# Fitting a minibinder to a helical face of archaeal ferritin

How do you cover a helical surface where hydrophobic side chains sit among glutamates and serines? A partner has to bury the greasy parts while leaving the polar groups either paired or wet. That is the problem this site on an archaeal ferritin poses for an 82-residue minibinder.

Target sequence: MKPGKKTGELMNVQVTQEFLAAYKYFGMAAYFDSQSLQGFAHWMKVQAKEELSHAMKFYEHLHDRGSTVSLGSIEKQETNFASALAAVQEALAHEQRVTILINAIAEASEQEKDYPSRNFIGWFIAEQVEEESSAYLLIEQVKMVGESKPSLLMLDRKLAKRE

Starting binder: SKERREFAERTLALIAKAVKRGFISKEYVLSDVLFKLLEKYWARIENIDEGIEEMAAILEKHGLKVDPERIRRNYEERLARQ

Here is the predicted structure of the unmutated complex.
């Protein structure tokens, strides 16, 4: 059974939005590499890969439901930030915007009684809780160590261990 | 701090709303979501039991009653498997 009209449209847009999320995290990784903070860059690259897997989850759901995925354009993403704190604050702000999009899909699925999509989107609702919490923790860690390069290098070593 | 409490309030309110509307199950929240929050967000709290009580109180405030002892037992069981 195909998705509800609005639900299907929003999920299709979300495929591109998840690729955009990956692209944004790669932009942050480029920033941190330019600052010789390779642990921070690694953390962002791991996150970017997770966003790619999120895009594939939406893609596969739409395909399994008999929809043809249509890809939109992805705008340029920033690779320069005012500071390490500014970059990680943008990561949280981005995750909060994605949460809004996920909730909109959830709302459409309920209104259209698209129960397979309603069940599917539950995973993303829970995932966004984790994504926002991870970004928030990173902000708190940067605030705790401070913006000096020696202080950031201490945190950088810890972040390099993210699997 | 005030910022931490505000973030926790927002996050747990969203979870409670999602459960009440049936988007995610209470069982999934207990088995996975709360463990990840405790591991990442509350892991640095000096007293984990106080963190669990706070978490349960906020969830209940937003309409999702969860037994703090079930939260703690699940947390300890998940840690033992790691």
């Amino acid at each position: 059974m195909k998705p509800g009209k609005k639900t299907g449209e929003l999920m299709n847009v979300q495929v591109t939005q998840e690729f955009l999320a990956a692209y944004k995290y790669f932009g942050m990784a480029a920033y941190f590499d330019s600052q010789s903070l390779q642990g921070f860059a690694h953390w962002m690259k791991v996150q970017a890969k997770e966003e790619l897997s999120h895009a594939m989850k939406f893609y596969e759901h739409l395909h399994d439901r008999g929809s043809t995925v249509s890809l939109g354009s992805i705008e340029k993403q920033e690779t320069n930030f005012a500071s390490a704190l500014a970059a990680v604050q943008e990561a949280l702000a981005h995750e909060q915007r994605v949460t809004i999009l996920i909730n909109a899909i959830a709302e459409a699925s309920e209104q259209e009684k698209d129960y397979p999509s309603r069940n599917f989107i539950g995973w993303f609702i829970a995932e966004q809780v984790e994504e926002e919490s991870s970004a928030y923790l990173l902000i708190e860690q940067v605030k705790m160590v401070g913006e000096s390069k020696p202080s950031l290098l201490m945190l950088d070593r810890k972040l390099a261990k993210r699997e | 701090s005030k910022e931490r409490r505000e973030f926790a309030e927002r996050t747990l309110a969203l979870i409670a709303k999602a459960v009440k509307r049936g988007f995610i199950s209470k069982e999934y929240v207990l088995s996975d979501v709360l463990f990840k929050l405790l591991e990442k967000y509350w892991a640095r709290i000096e007293n984990i039991d106080e963190g669990i009580e706070e978490m349960a109180a906020i969830l209940e405030k937003h309409g999702l009653k969860v037994d703090p002892e079930r939260i703690r037992r699940n947390y300890e069981e998940r840690l033992a498997r790691q």

All structures and binding effects here are computed, and none has been measured. Each design is compared with the parent, meaning the best design so far. Residues mentioned with numbers above 82 belong to the target, and the rest to the binder.

## The charged edges

R4→V + L30→A is expected to hurt. In the parent, R4 in helix 1 makes a backbone hydrogen bond with target Y136, while L30 in helix 2 has no consistent contact. The variant cannot be placed reliably on the target, and the pairing leaves open which substitution is responsible.

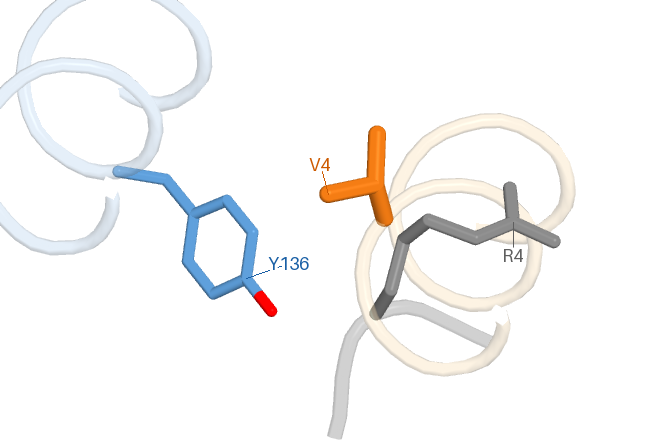
R4→V beside target Y136, with the old side chain gray, the new one orange and the target's residues blue. Here and below, any dashes link polar atoms that lie close in one sampled model; the discussion ignores those that don't recur across predictions.

The calculation strongly disfavors E3→K + K36→S. E3 in helix 1 has a salt bridge to target K143 and a backbone hydrogen bond with Y136, although it sits near the like-charged E140. K36 in helix 2 lies against E130 and pairs with its charge. Losing these salt bridges could be costly, but no dependable model of the new complex emerges to check this.

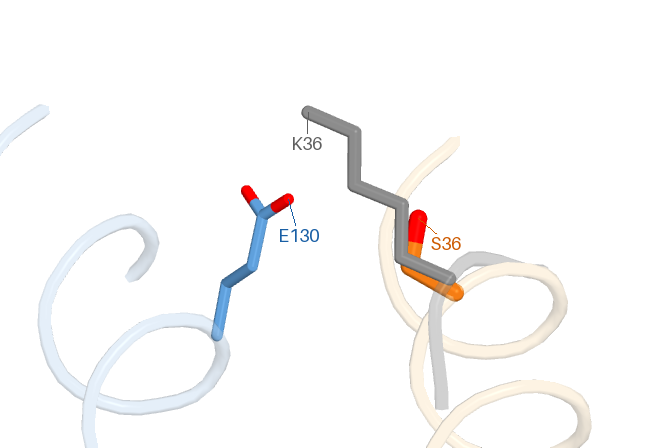
K36→S near target E130, with the variant laid onto the parent's pose.

R21→Y is disfavored. At the end of helix 1, the arginine bridges target E107 and E110 and makes a backbone hydrogen bond with R118. Tyrosine's placement is uncertain, but a neutral ring probably suits this acidic patch less well than a cation.

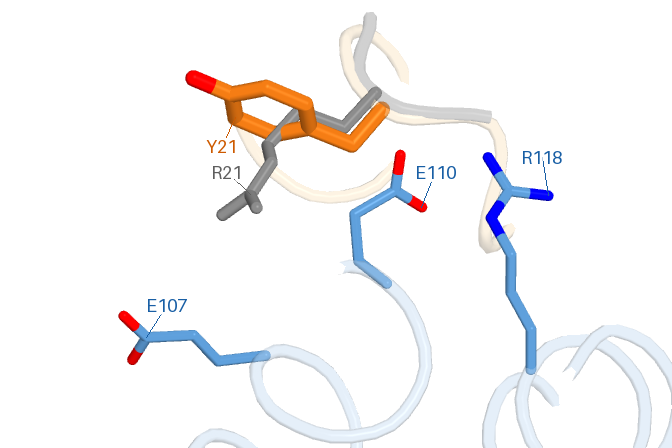
R21→Y with target E107, E110 and R118.

R10→K leaves the prediction about where it was. The helix 1 arginine forms a salt bridge with target E132, whereas the shorter lysine finds no lasting partner. Binder E3 also loses its close approach to E140, so either the bridge matters little or reduced repulsion offsets it. The parent keeps R10.

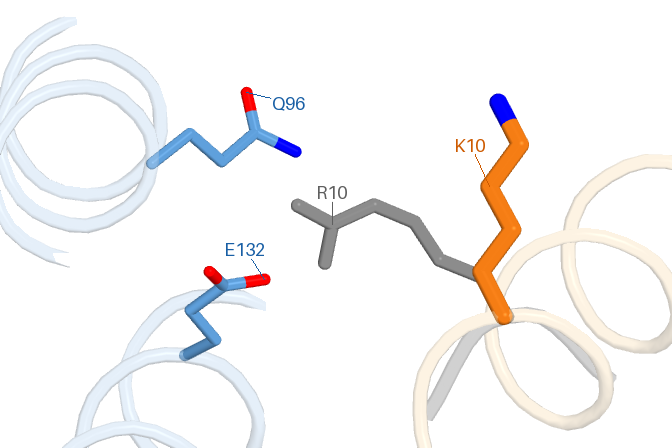
R10→K with target Q96 and E132.

## The loop and the central patch

I24→A is expected to hurt badly. This loop isoleucine rests on target G122, where the absence of a side chain exposes the helix backbone. Alanine is probably too short to cover that spot, though the variant's binding geometry is unresolved.

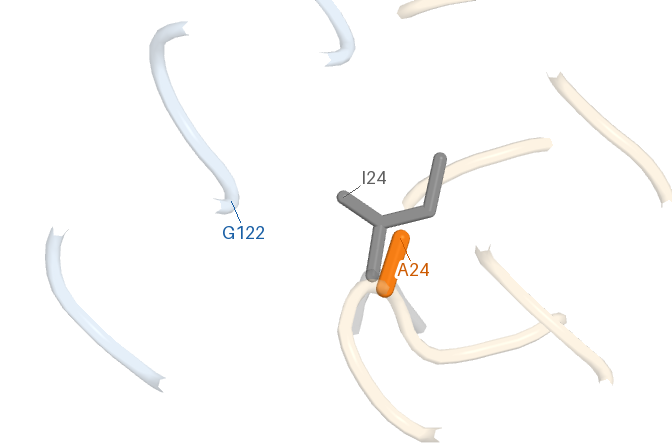
I24→A opposite target G122.

K36→L + L37→I is strongly disfavored, and the starting binder remains the parent. These helix 2 neighbors normally meet target E130 and V129, respectively. Leucine removes the charge that pairs with E130, and isoleucine branches closer to the backbone, which may alter the fit against V129. Without a trustworthy model, neither explanation can be singled out.

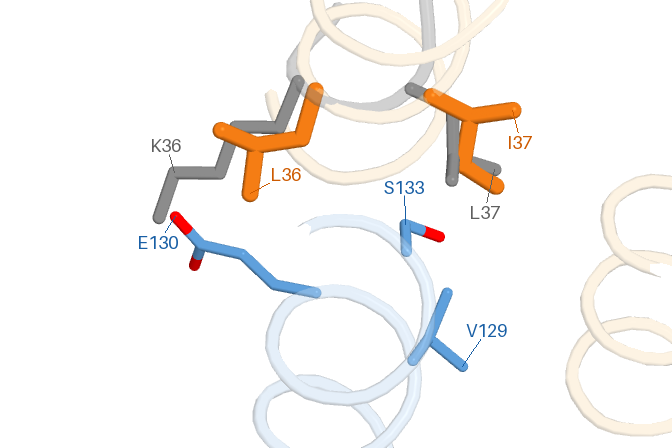
K36→L + L37→I laid onto the parent's pose, with target V129, E130 and S133.

T11→Q + I24→L is expected to help greatly, and this design becomes the parent. L24 keeps the contact with target G122 and extends to A126. In helix 1, T11 sat against V129, while Q11 only grazes V129, E132 and S133. Elsewhere, binder Y41 gains contact with L137, the E3 and R10 salt bridges disappear, and E3 no longer sits close to E140. Better coverage of the small target residues by leucine is a plausible cause, but the substitutions arrive together and share the credit.

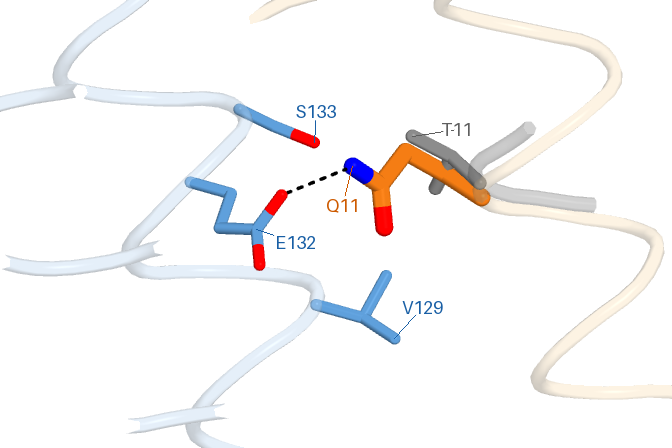
T11→Q among target V129, E132 and S133.

R21→K makes little computed difference and is not kept. Lysine retains the salt bridge to target E110 and the backbone hydrogen bond with R118, but gives up E107. Binder Q11 settles against E132, while F23 loses touch with E110. Taken with the tyrosine result, this suggests that a positive charge matters more here than the group carrying it.

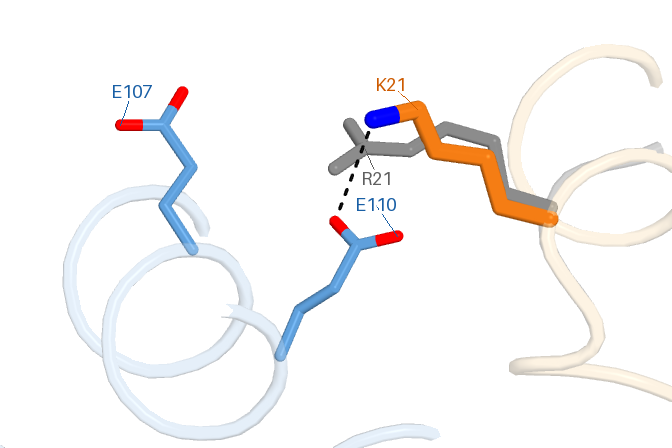
R21→K facing target E107 and E110.

The calculation disfavors F7→L. The helix 1 phenylalanine spreads across target E132, S133 and Y136, whereas leucine reaches only Y136. The R10 salt bridge returns and Q11 gains a hydrogen bond to S133, but E3 again approaches E140. The broad ring appears to provide coverage that these polar gains cannot replace.

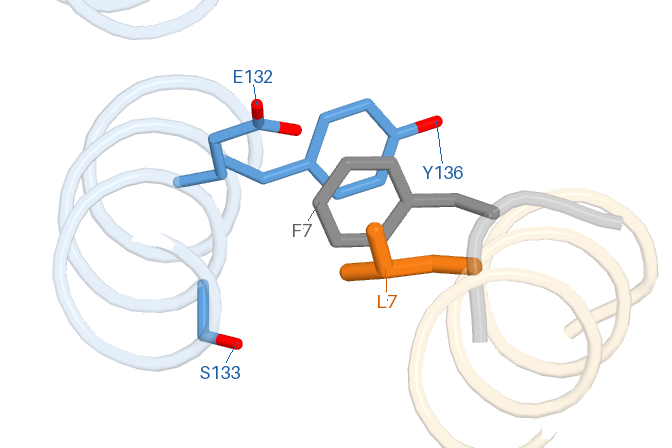
F7→L against target E132, S133 and Y136.

L24→F is expected to hurt a great deal. Leucine covers target G122 and A126; phenylalanine lies on I125 and A126 and leaves the glycine. A regained salt bridge between binder K36 and E130 does not compensate. Since alanine also fares poorly here, the position seems to need a particular fit, best supplied by a medium-sized aliphatic chain.

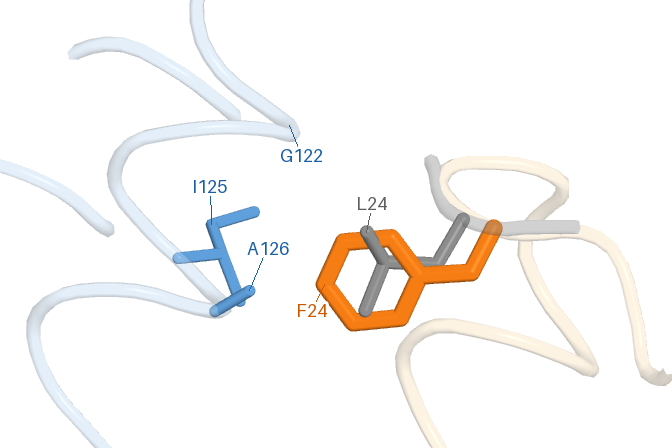
L24→F with target G122, I125 and A126.

## Helix 2 and the supporting scaffold

Y41→F is favored by the calculation and is carried forward. The tyrosine in helix 2 contacts target Y136 and L137; without its hydroxyl, the ring contacts S133 and L137. Around it, binder Q11 gains a hydrogen bond to S133, K40 leans on that same serine, and K36 pairs with E130. Removing a polar tip that is costly to bury may let this region seat more closely.

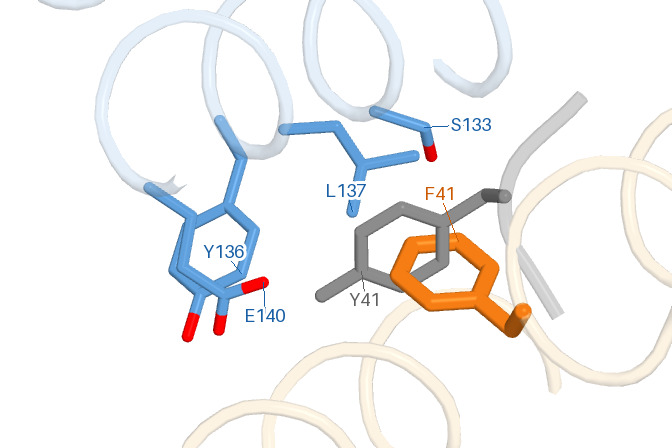
Y41→F near target S133, Y136, L137 and E140.

L30→A on its own is computed to be roughly neutral, so the parent stays. Neither side chain holds a contact with the target. This casts some suspicion on R4→V in the earlier pairing, although the parent has changed since then.

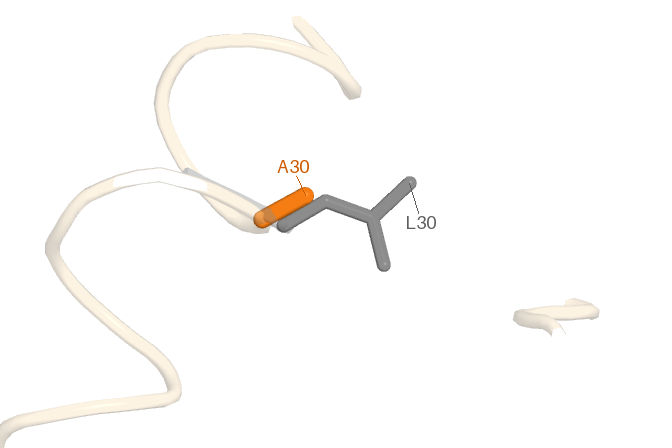
L30→A, with no target residue near enough to draw.

With M55→V, the prediction is essentially unchanged and methionine is retained. Neither residue engages the target consistently from this position in helix 3. The hydrogen bond from binder Q11 to S133 drops out, an indirect change that the contacts do not explain.

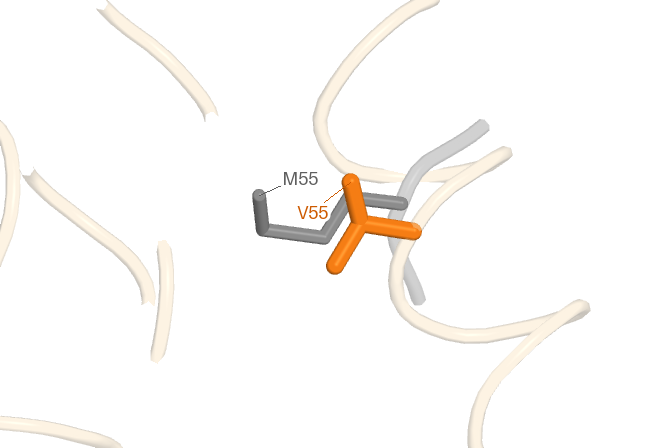
M55→V, with no target residue within drawing range.

## Along the two contact helices

R4→V + K36→P is expected to help, giving a new parent. In the outgoing parent, R4 lies against target E140, forms a salt bridge with it, and makes a backbone hydrogen bond with Y136. V4 keeps only the packing on E140. Likewise, P36 stays against E130 without lysine's salt bridge, and binder L14 now reaches V129.

Exposed salt bridges often contribute little because water competes for both charges, so improved packing may outweigh their loss. Neither substitution is isolated, however, and proline usually strains a helix. R4→V also appears in an earlier disfavored design, so its value may depend on the surrounding sequence.

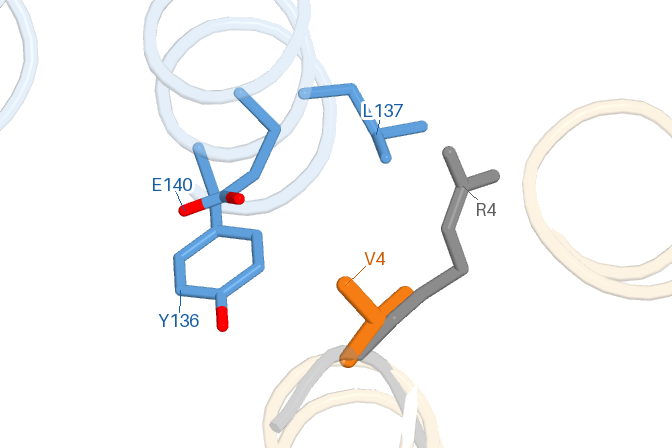
R4→V with target Y136, L137 and E140.

K40→R is disfavored by the calculation. Both helix 2 side chains form a salt bridge with target E130 and lie along S133, S134 and L137. The differences are elsewhere: binder L14 loses V129, and F41 loses L137. The bulkier arginine head may preserve its own contacts while nudging other hydrophobic groups off the surface.

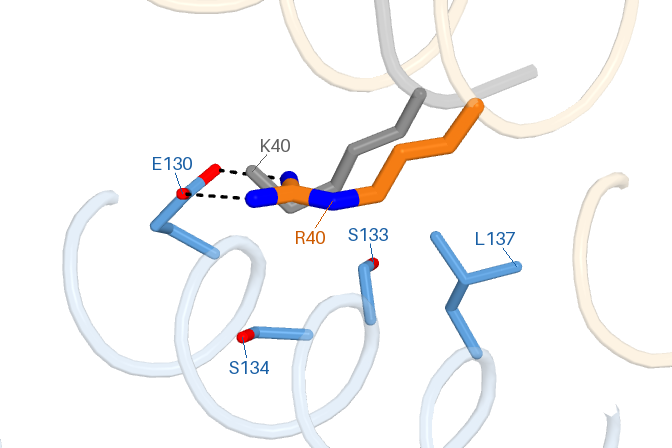
K40→R alongside target E130, S133, S134 and L137.

L14→I + A18→G is expected neither to help nor to hurt appreciably, and is not adopted. Both positions are in helix 1. Isoleucine maintains leucine's contact with target V129, while glycine gives up alanine's faint touch on I125. Binder Q11 loses its hydrogen bonds to S133 and the V129 backbone, which suggests that they are not decisive.

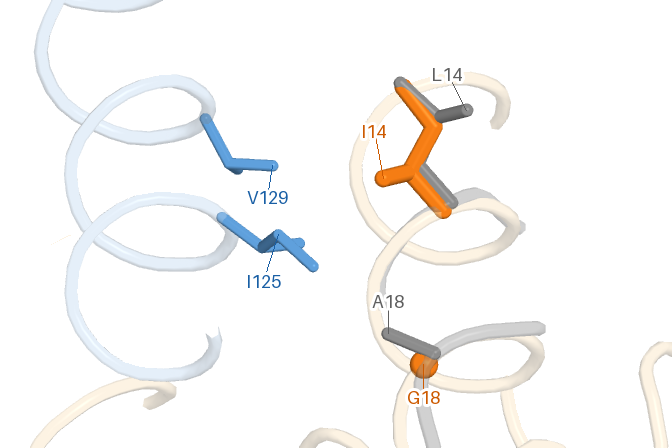
L14→I + A18→G near target I125 and V129.

## The whole interface

The best design overall carries R4→V + T11→Q + I24→L + K36→P + Y41→F. The calculation strongly favors it over the starting binder and models its interface with confidence.

Final binder: SKEVREFAERQLALIAKAVKRGFLSKEYVLSDVLFPLLEKFWARIENIDEGIEEMAAILEKHGLKVDPERIRRNYEERLARQ

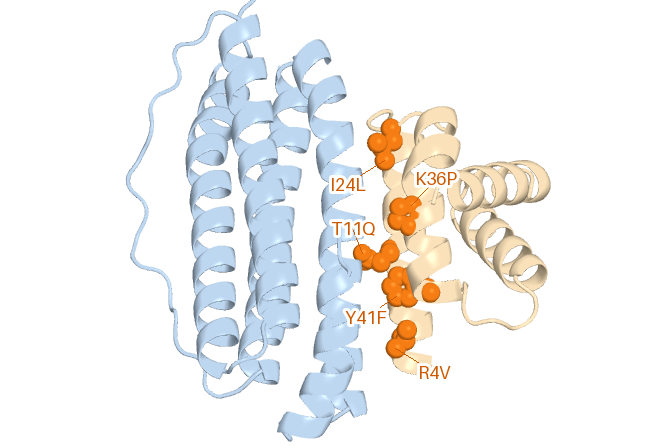
The final complex, with the target pale blue, the binder pale orange and side chains that differ from the start as orange spheres.

The predictions favor closely fitted hydrophobic groups along the target helix. They prefer a medium aliphatic chain at binder position 24 over G122 and A126, phenylalanine at 7 across E132, S133 and Y136, and phenylalanine at 41 against S133 and L137. Binder Q11, L14, I15 and L37 surround target V129, and F23 covers the patch around I121 and I125, though I15 and F23 are never varied.

At the acidic edges, the predictions favor arginine or lysine at 21 and lysine at 40, while positions 4 and 36 can give up their charges together as valine and proline. They argue against alanine or phenylalanine at 24, leucine at 7, tyrosine at 21 and arginine at 40, and against preserving a salt bridge at the expense of nearby packing.